# Editing a nanobody against the ribonuclease VapC

The target was a VapC ribonuclease from the Terrabacteria group, possibly one domain of the full protein. VapC enzymes are known as the toxins of bacterial toxin–antitoxin systems.

Target sequence: MADLLVDTDVFVDHLRGHRSLTVGSDRLFYSTITRAELFAGRATQEDAVRLLLSPFAEVGVDRAIAERAGRLRRELAILLPDALIAATALERQLTLVTRNVGDFAPIPDLAVRQPD

Starting nanobody: QVQLVESGGGSVQAGGSLRLSCAASGSTLSDYIVGWFRQAPGKEREGVAALLTAVEFKYYADSVKGRFTVSLDNAKNTVYLQMNSLKPEDTALYYCAAVPPGPRPPLRYEYYDYWGQGTQVTVSA

The two are predicted to dock like this:
Amino acid sequence: MADLLVDTDVFVDHLRGHRSLTVGSDRLFYSTITRAELFAGRATQEDAVRLLLSPFAEVGVDRAIAERAGRLRRELAILLPDALIAATALERQLTLVTRNVGDFAPIPDLAVRQPD
Amino acid sequence: QVQLVESGGGSVQAGGSLRLSCAASGSTLSDYIVGWFRQAPGKEREGVAALLTAVEFKYYADSVKGRFTVSLDNAKNTVYLQMNSLKPEDTALYYCAAVPPGPRPPLRYEYYDYWGQGTQVTVSA
């Protein structure tokens, strides 16, 4: 059983009328970076985003996550939001759930799976 | 306070389909996560599927993905579980349950407040 960090694209796919998440008894998390990205959407319905995130536990960016993300961005040429999400998964020993497995492929030791 | 009544159980041969209904009264289901759980004799109750009704976000156990679908009919205040490609190991007493949304695993029965009485599903080889 692995606890899961759910990436932004899984939530975006749902808001477009698609997708489900396959779970067991896993605990489900999201990053505050994901909250920011969802709230940044041009047609954002904020109450819907709050409801969508409500069954998930939130992880903030602390010093350890921020420093690891900076190293990932410097070393691997990945975008800072992705680096922050990957660093969160690494620091909290979570499996990242994303459709964009390729975006995270260069990151060593990161466990990644698709949502379904 | 919401009351839940399941229906639609029965006997079917392997490969068949059934649709379970969870009709609610006393409150609108849009205020809840609705989960489907099952318990076979001698086994623990396990989560099968769940629906965050207000935004229709769907959760499935790995054992049923691709075969079961959860859905909502707001007008009837009813959640459905469509079960396709049924297997003998799906044989169980099926329950629906409801809880207000919160940061808890949606397929963990321990976190649900309101329960129906169950409907039996039997799948013969």

The site combined helical residues (His14, Leu51, Leu52), the stretch from His18 to Leu28, and the turn around Pro55 and Phe56. The nanobody, a 125-residue VHH, met it mainly through CDR2 and CDR3. Numbering is sequential along each chain and follows no antibody scheme.

All structures and binding outcomes here were computed rather than measured. In each round, a script edited the parent sequence, meaning the best design up to that point.

## CDR2 and CDR3 around target Leu52 and Pro55

Round 1 made L52F/V55W/F57V in CDR2. Binder Leu52 had rested on target Leu52 and Pro55. Binder Val55 had touched target Ala48, Leu51 and Leu52 and hydrogen-bonded through its backbone to His14, while binder Phe57 had met target His14, Leu21, Leu52 and Phe56. The predicted result was a large impairment. No reliable complex emerged, perhaps because enlarging two side chains and shrinking a third spoiled the hydrophobic fit.

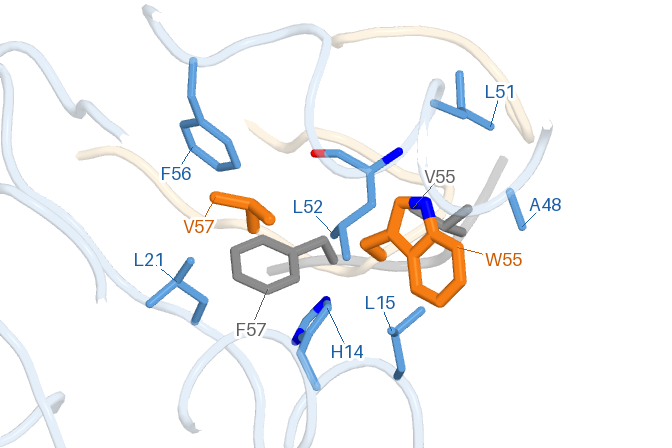
V55W and F57V near target His14, Leu21, Leu52 and Phe56, with old side chains gray, new ones orange and target residues blue. Throughout, dashed lines are the polar contacts of just the one model drawn; the text goes by what most predictions agree on, which may be fewer bonds.

Round 2 made F57N/P103F, replacing the same binder Phe57 and a CDR3 proline that had lain against target Ala57. The variant was predicted to bind far less strongly than the parent sequence. Its placement was uncertain. Asparagine would poorly replace a ring among nonpolar neighbors, though the lost proline could also have mattered.

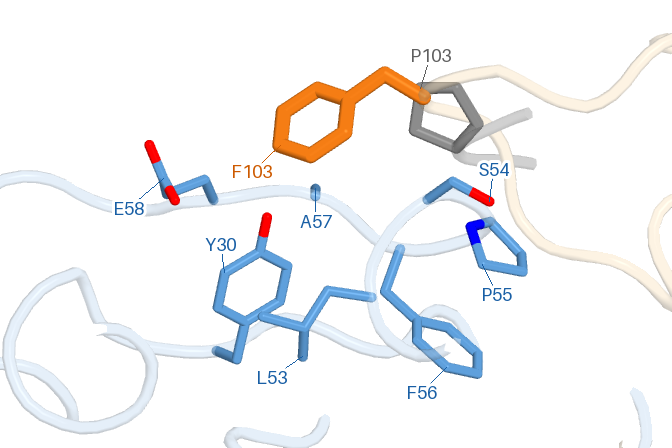
P103F near target Pro55, Phe56 and Ala57.

Round 3 made G102E/P106A. Binder Gly102 had grazed target Ser54 and Pro55, and binder Pro106 had leaned on target Leu28. The variant was expected to fall short of the parent sequence. Glu102 stayed peripheral, Ala106 held no steady contact, and binder Tyr59 lost target Leu21. The proline may have supplied both nonpolar surface and loop shape.

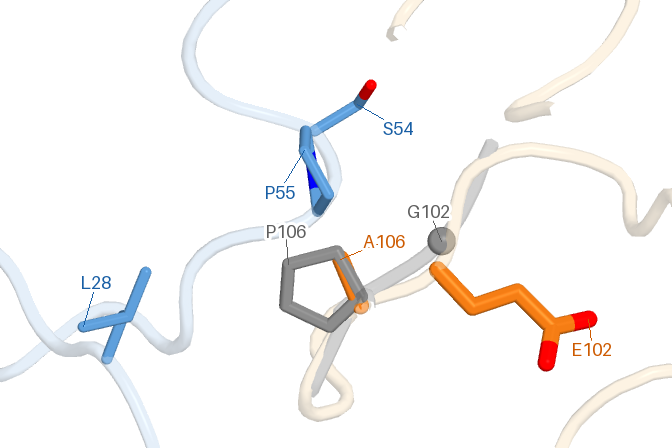
G102E and P106A with target Leu28, Ser54 and Pro55.

Round 4 made V55A/G102R, changing the binder valine beside target His14, Ala48, Leu51 and Leu52, and the glycine at the edge of target Ser54 and Pro55. This variant bound far better in the prediction and became the parent sequence. Ala55 kept the backbone hydrogen bond to His14 and its contact with Leu51, while Arg102 only brushed the target. A smaller side chain may have let CDR2 settle against the helix, but the contacts did not show which edit deserved credit.

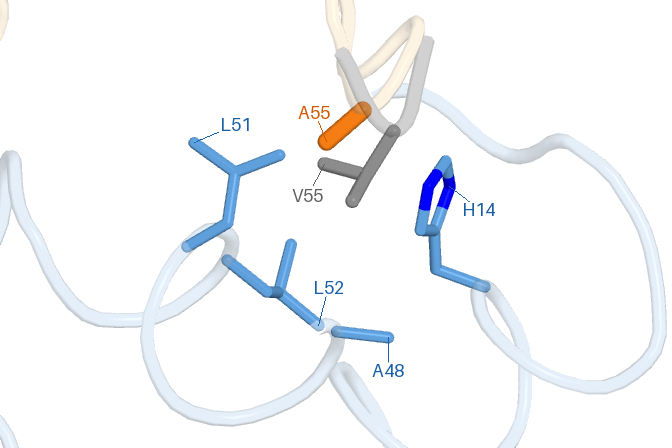
V55A with target His14, Ala48, Leu51 and Leu52.

Round 5 made R104L/L107F. Binder Arg104 had skimmed target Pro55, and binder Leu107 had rested on target Val23. The variant was predicted to rank above the parent sequence, and both edits were carried forward. Leu104 formed a backbone-to-backbone hydrogen bond with Pro55, and Phe107 covered Gly24 as well as Val23, although binder Pro105 lost target Asp26. The new bond and the broader ring could each have helped.

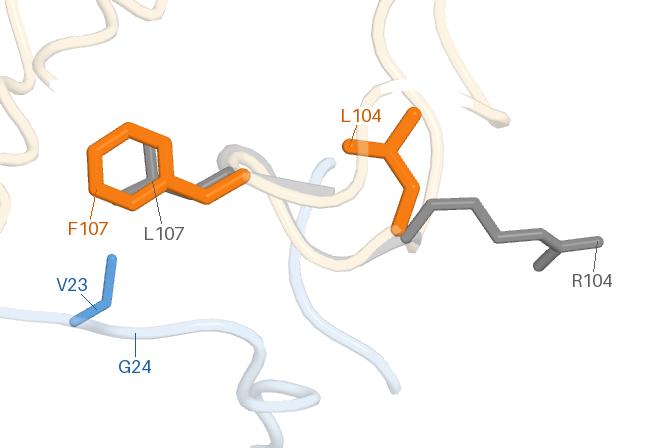
L107F and R104L, with target Val23 and Gly24.

Round 6 made A55I/L104Y. Binder Ala55 now touched target Leu51 and Leu52 and bonded to His14, while binder Leu104 held the bond to target Pro55. These edits strongly disfavored predicted binding. Ile55 kept the His14 bond, but both it and binder Ala54 lost target Leu51, and Tyr104 no longer bonded to Pro55. Extra bulk may have displaced both loops, outweighing new contacts with target Ser20 and Asp26.

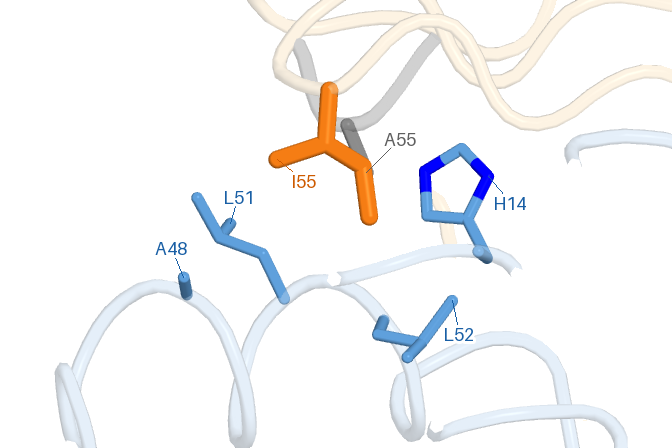
A55I with target His14, Ala48, Leu51 and Leu52.

## Along the target's helix and the Ser25–Arg27 loop

Round 7 made R102S/P105E. Binder Arg102 had lightly touched target Ser54 and Pro55, and binder Pro105 had lain on target Arg27. The modelled outcome was a severe impairment, with no dependable binding pose. Glutamate might seem a natural partner for Arg27, but target Asp26 was also close, and removing proline may have loosened CDR3.

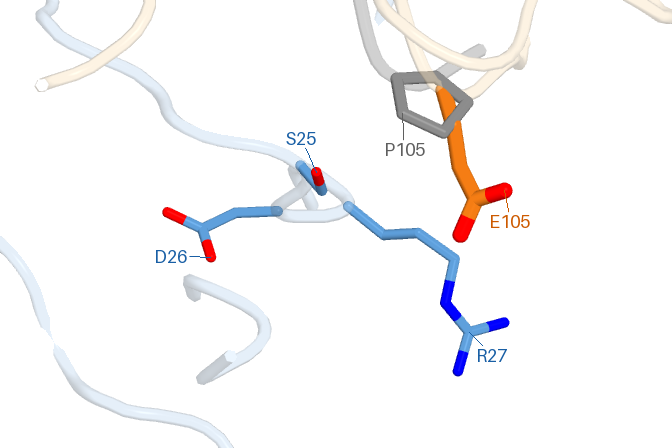
P105E near target Ser25, Asp26 and Arg27.

Round 8 made L52Q/A55P/F57D, changing three binder residues that all touched target Leu52. Predicted binding was much weaker than for the parent sequence. The complex could not be placed with confidence. A polar and a charged side chain would be costly to bury here, and proline lacks the backbone NH that may have served the His14 bond.

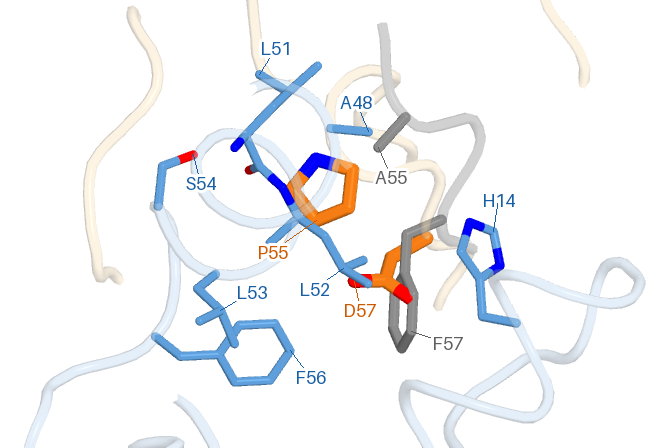
F57D and A55P near target His14, Leu52 and Phe56, with the variant laid onto the earlier design's pose.

Round 9 made A55V/E56G/R102G. Binder Ala55 had sat against the target's helical leucines, Glu56 against target His18, and Arg102 near target Ser54 and Pro55. The variant was expected to fall far below the parent sequence. Gly56 lost His18, binder Val55 and Ala54 both missed target Leu51, and binder Pro103 left target Phe56 and Ala57. Valine thus echoed isoleucine, suggesting that a branched residue at 55 shifted CDR2.

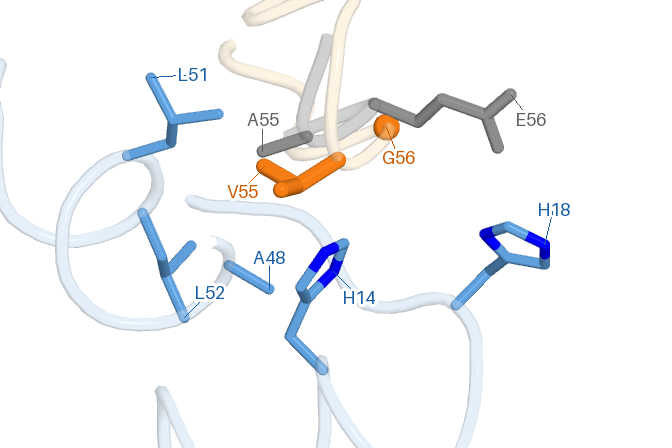
A55V and E56G with target His14, His18, Leu51 and Leu52.

Round 10 made A55S/P105V/F107Y. Binder Ala55 had touched target Leu51 and Leu52, Pro105 target Arg27, and Phe107 target Val23 and Gly24. This variant bound far worse in the model and found no convincing pose. Two edits added hydroxyl groups beside nonpolar surface, where they may have lacked partners, and the third removed a backbone constraint.

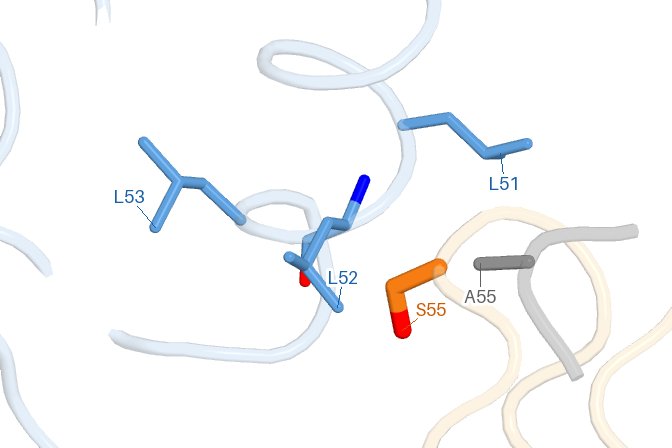
A55S near target Leu51, Leu52 and Leu53, with the variant laid onto the earlier design's pose.

Round 11 made T53P/R102G/P106Q. Binder Thr53 had made no lasting contact, Arg102 had grazed target Ser54 and Pro55, and Pro106 had rested on target Leu28. The variant was predicted to rank far below the parent sequence. Its position on the target was unresolved. Adding a proline to one loop and removing one from the other may have reshaped both.

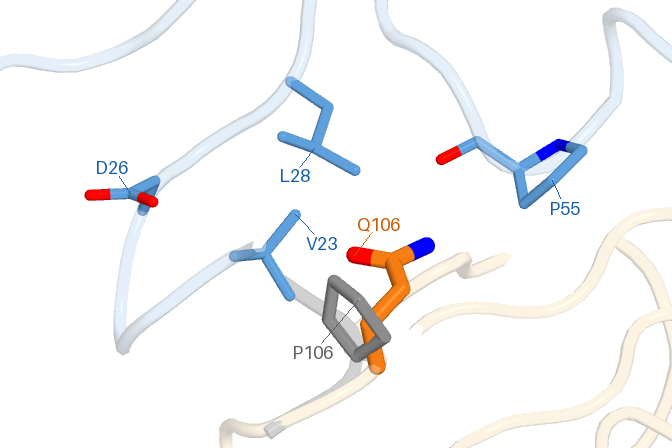
P106Q near target Val23, Asp26, Leu28 and Pro55, with the variant laid onto the earlier design's pose.

## Target His18 to Arg27, and Leu51

Round 12 made A54G/E56Q/Y109P. Binder Ala54 had touched target Leu51, Glu56 had touched target His18, and Tyr109 had had no steady partner. The edits favored predicted binding, and all three entered the parent sequence. Gly54 drew back from Leu51 while binder Leu52 gained it, Gln56 kept His18, and Pro109 stayed off the target. Binder Arg108 lost its packing against target Ser25 but hydrogen-bonded to that residue's backbone. Glycine may have made room at the helix and proline may have steadied CDR3, though neither was tested alone.

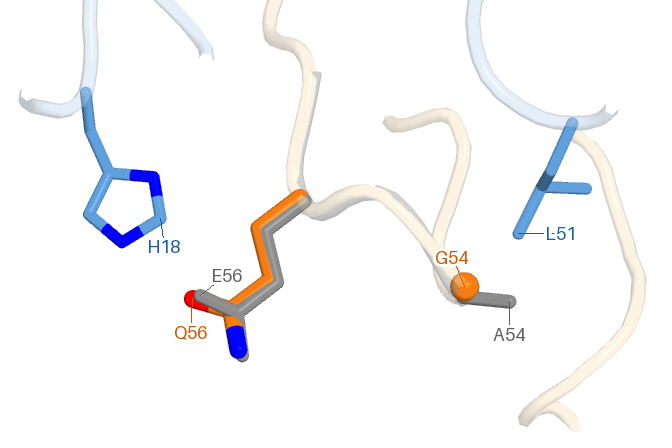
E56Q and A54G with target His18 and Leu51.

Round 13 made K58W/R108Q. Binder Lys58 had paired its backbone with target Leu21, and binder Arg108 had bonded to target Ser25 while lying near the like-charged Arg27. The prediction was a large impairment. Yet both hydrogen bonds survived, Trp58 added contacts with His18 and Ser20, and the charge clash was gone. The contacts did not explain this result.

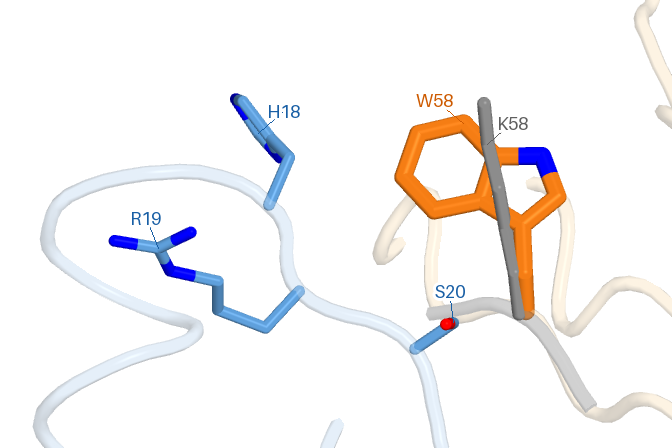
K58W with target His18, Arg19 and Ser20.

Round 14 made G54T/P105V. Binder Gly54 had only brushed target Leu51, and binder Pro105 had rested on target Arg27. The variant was predicted to bind much less strongly than the parent sequence. Thr54 pressed on Leu51, and Val105 spread across Ser25, Asp26 and Arg27. The added contact may have come at the cost of loop shape, since these branched residues prefer different backbone angles from glycine and proline.

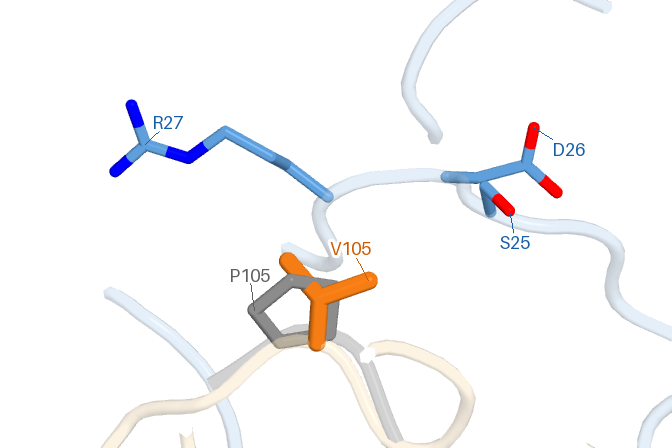
P105V with target Ser25, Asp26 and Arg27.

Round 15 made P101N/R108L. Binder Pro101 had skimmed target Ser54, and binder Arg108 had bonded to the backbone of target Ser25. The variant was expected to trail the parent sequence by a wide margin. No trustworthy pose was found. Leucine's side chain cannot hydrogen-bond, but glutamine had kept that bond and also fared poorly, so its loss was at most a partial explanation.

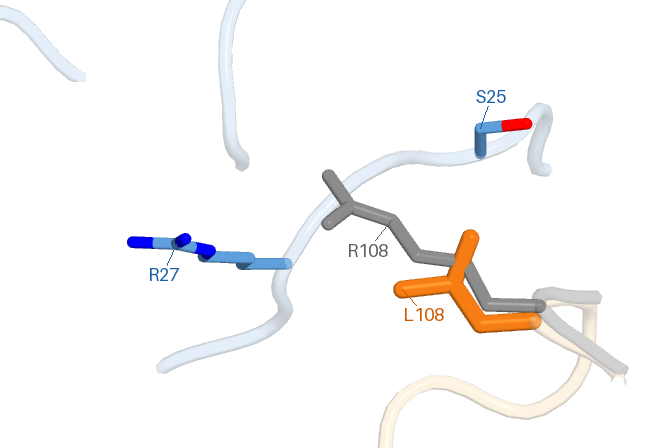
R108L near target Ser25 and Arg27, with the variant laid onto the earlier design's pose.

Round 16 made F57L/L104M. Binder Phe57 had spanned target His14, Leu21, Leu52 and Phe56, and binder Leu104 had bonded to target Pro55. Predicted binding was far worse. Met104 kept its bond, but Leu57 lost His14. Binder Lys58 switched its backbone pairing from target Leu21 to Val23, binder Tyr59 lost Leu21, and binder Ile33 lost Pro55. Despite a new salt bridge from binder Lys65 to target Asp116, the interface seemed to have slipped, perhaps for want of the aromatic ring.

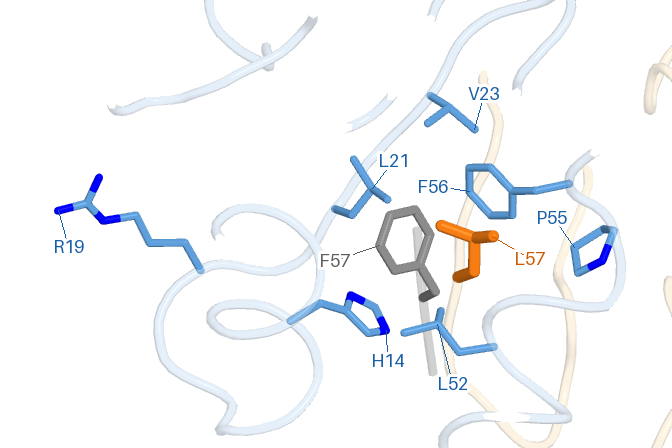
F57L among target His14, Leu21, Leu52 and Phe56.

Round 17 made Q56Y/P105N. Binder Gln56 had lain against target His18, and binder Pro105 against target Arg27. The variant was predicted to rank far below the parent sequence. Tyr56 left His18 and only grazed His14. Asn105 hydrogen-bonded to the backbone of target Gly24, Ser25 and Asp26, but binder Phe107 lost Gly24 and Arg108 lost its Ser25 bond. The new bonds may have displaced more useful ones.

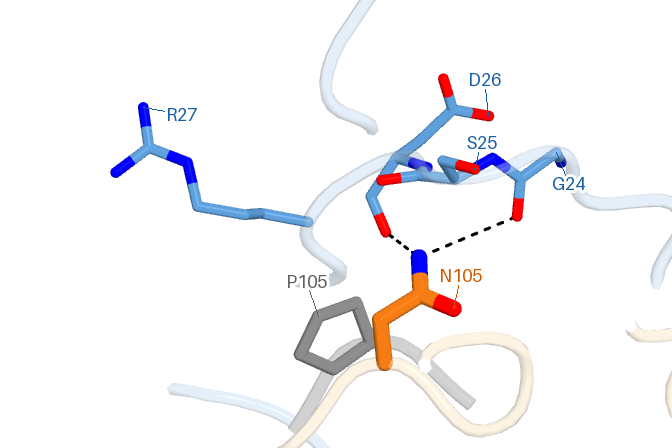
P105N with target Gly24, Ser25, Asp26 and Arg27.

## What this target wants from a binder

The best design came from round 12 and carried A54G/V55A/E56Q/G102R/R104L/L107F/Y109P. It was predicted to bind far better than the starting nanobody, with a confidently modelled interface.

Final nanobody: QVQLVESGGGSVQAGGSLRLSCAASGSTLSDYIVGWFRQAPGKEREGVAALLTGAQFKYYADSVKGRFTVSLDNAKNTVYLQMNSLKPEDTALYYCAAVPPRPLPPFRPEYYDYWGQGTQVTVSA

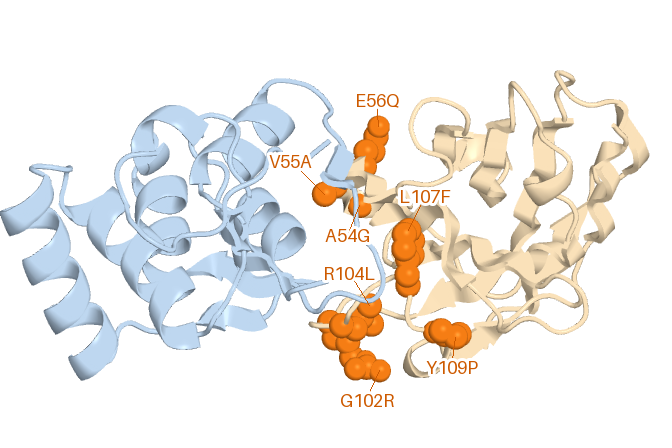
The whole final complex, with the target pale blue, the binder pale orange and the side chains that differ from the start as orange spheres.

Every round combined edits, so preferences at single positions are inferences. In CDR2, the predictions favored binder Leu52 and Phe57 against the hydrophobic patch around target Leu52, with small residues, Gly54 and Ala55, beside the helix and Gln56 against target His18. Backbone hydrogen bonds from binder Ala55 to target His14, and from binder Lys58 and Tyr60 to the target's Leu21–Val23 segment, completed this side.

In CDR3, the predictions favored keeping the prolines, especially binder Pro105 on target Arg27 and Pro106 on target Leu28. Binder Leu104 bonded through its backbone to target Pro55, Phe107 covered target Val23 and Gly24, and Arg108 bonded to target Ser25. Binder Arg102 and Pro109 belonged to the favored design despite making little or no contact.

The predictions disfavored variants with bulky or branched residues at binder positions 54 and 55, polar replacements in the hydrophobic patch, or the loss of Phe57 or a CDR3 proline. Extra contacts and relief of a charge clash did not reliably improve predicted binding, which appeared to depend more on preserving the shape and seating of both loops.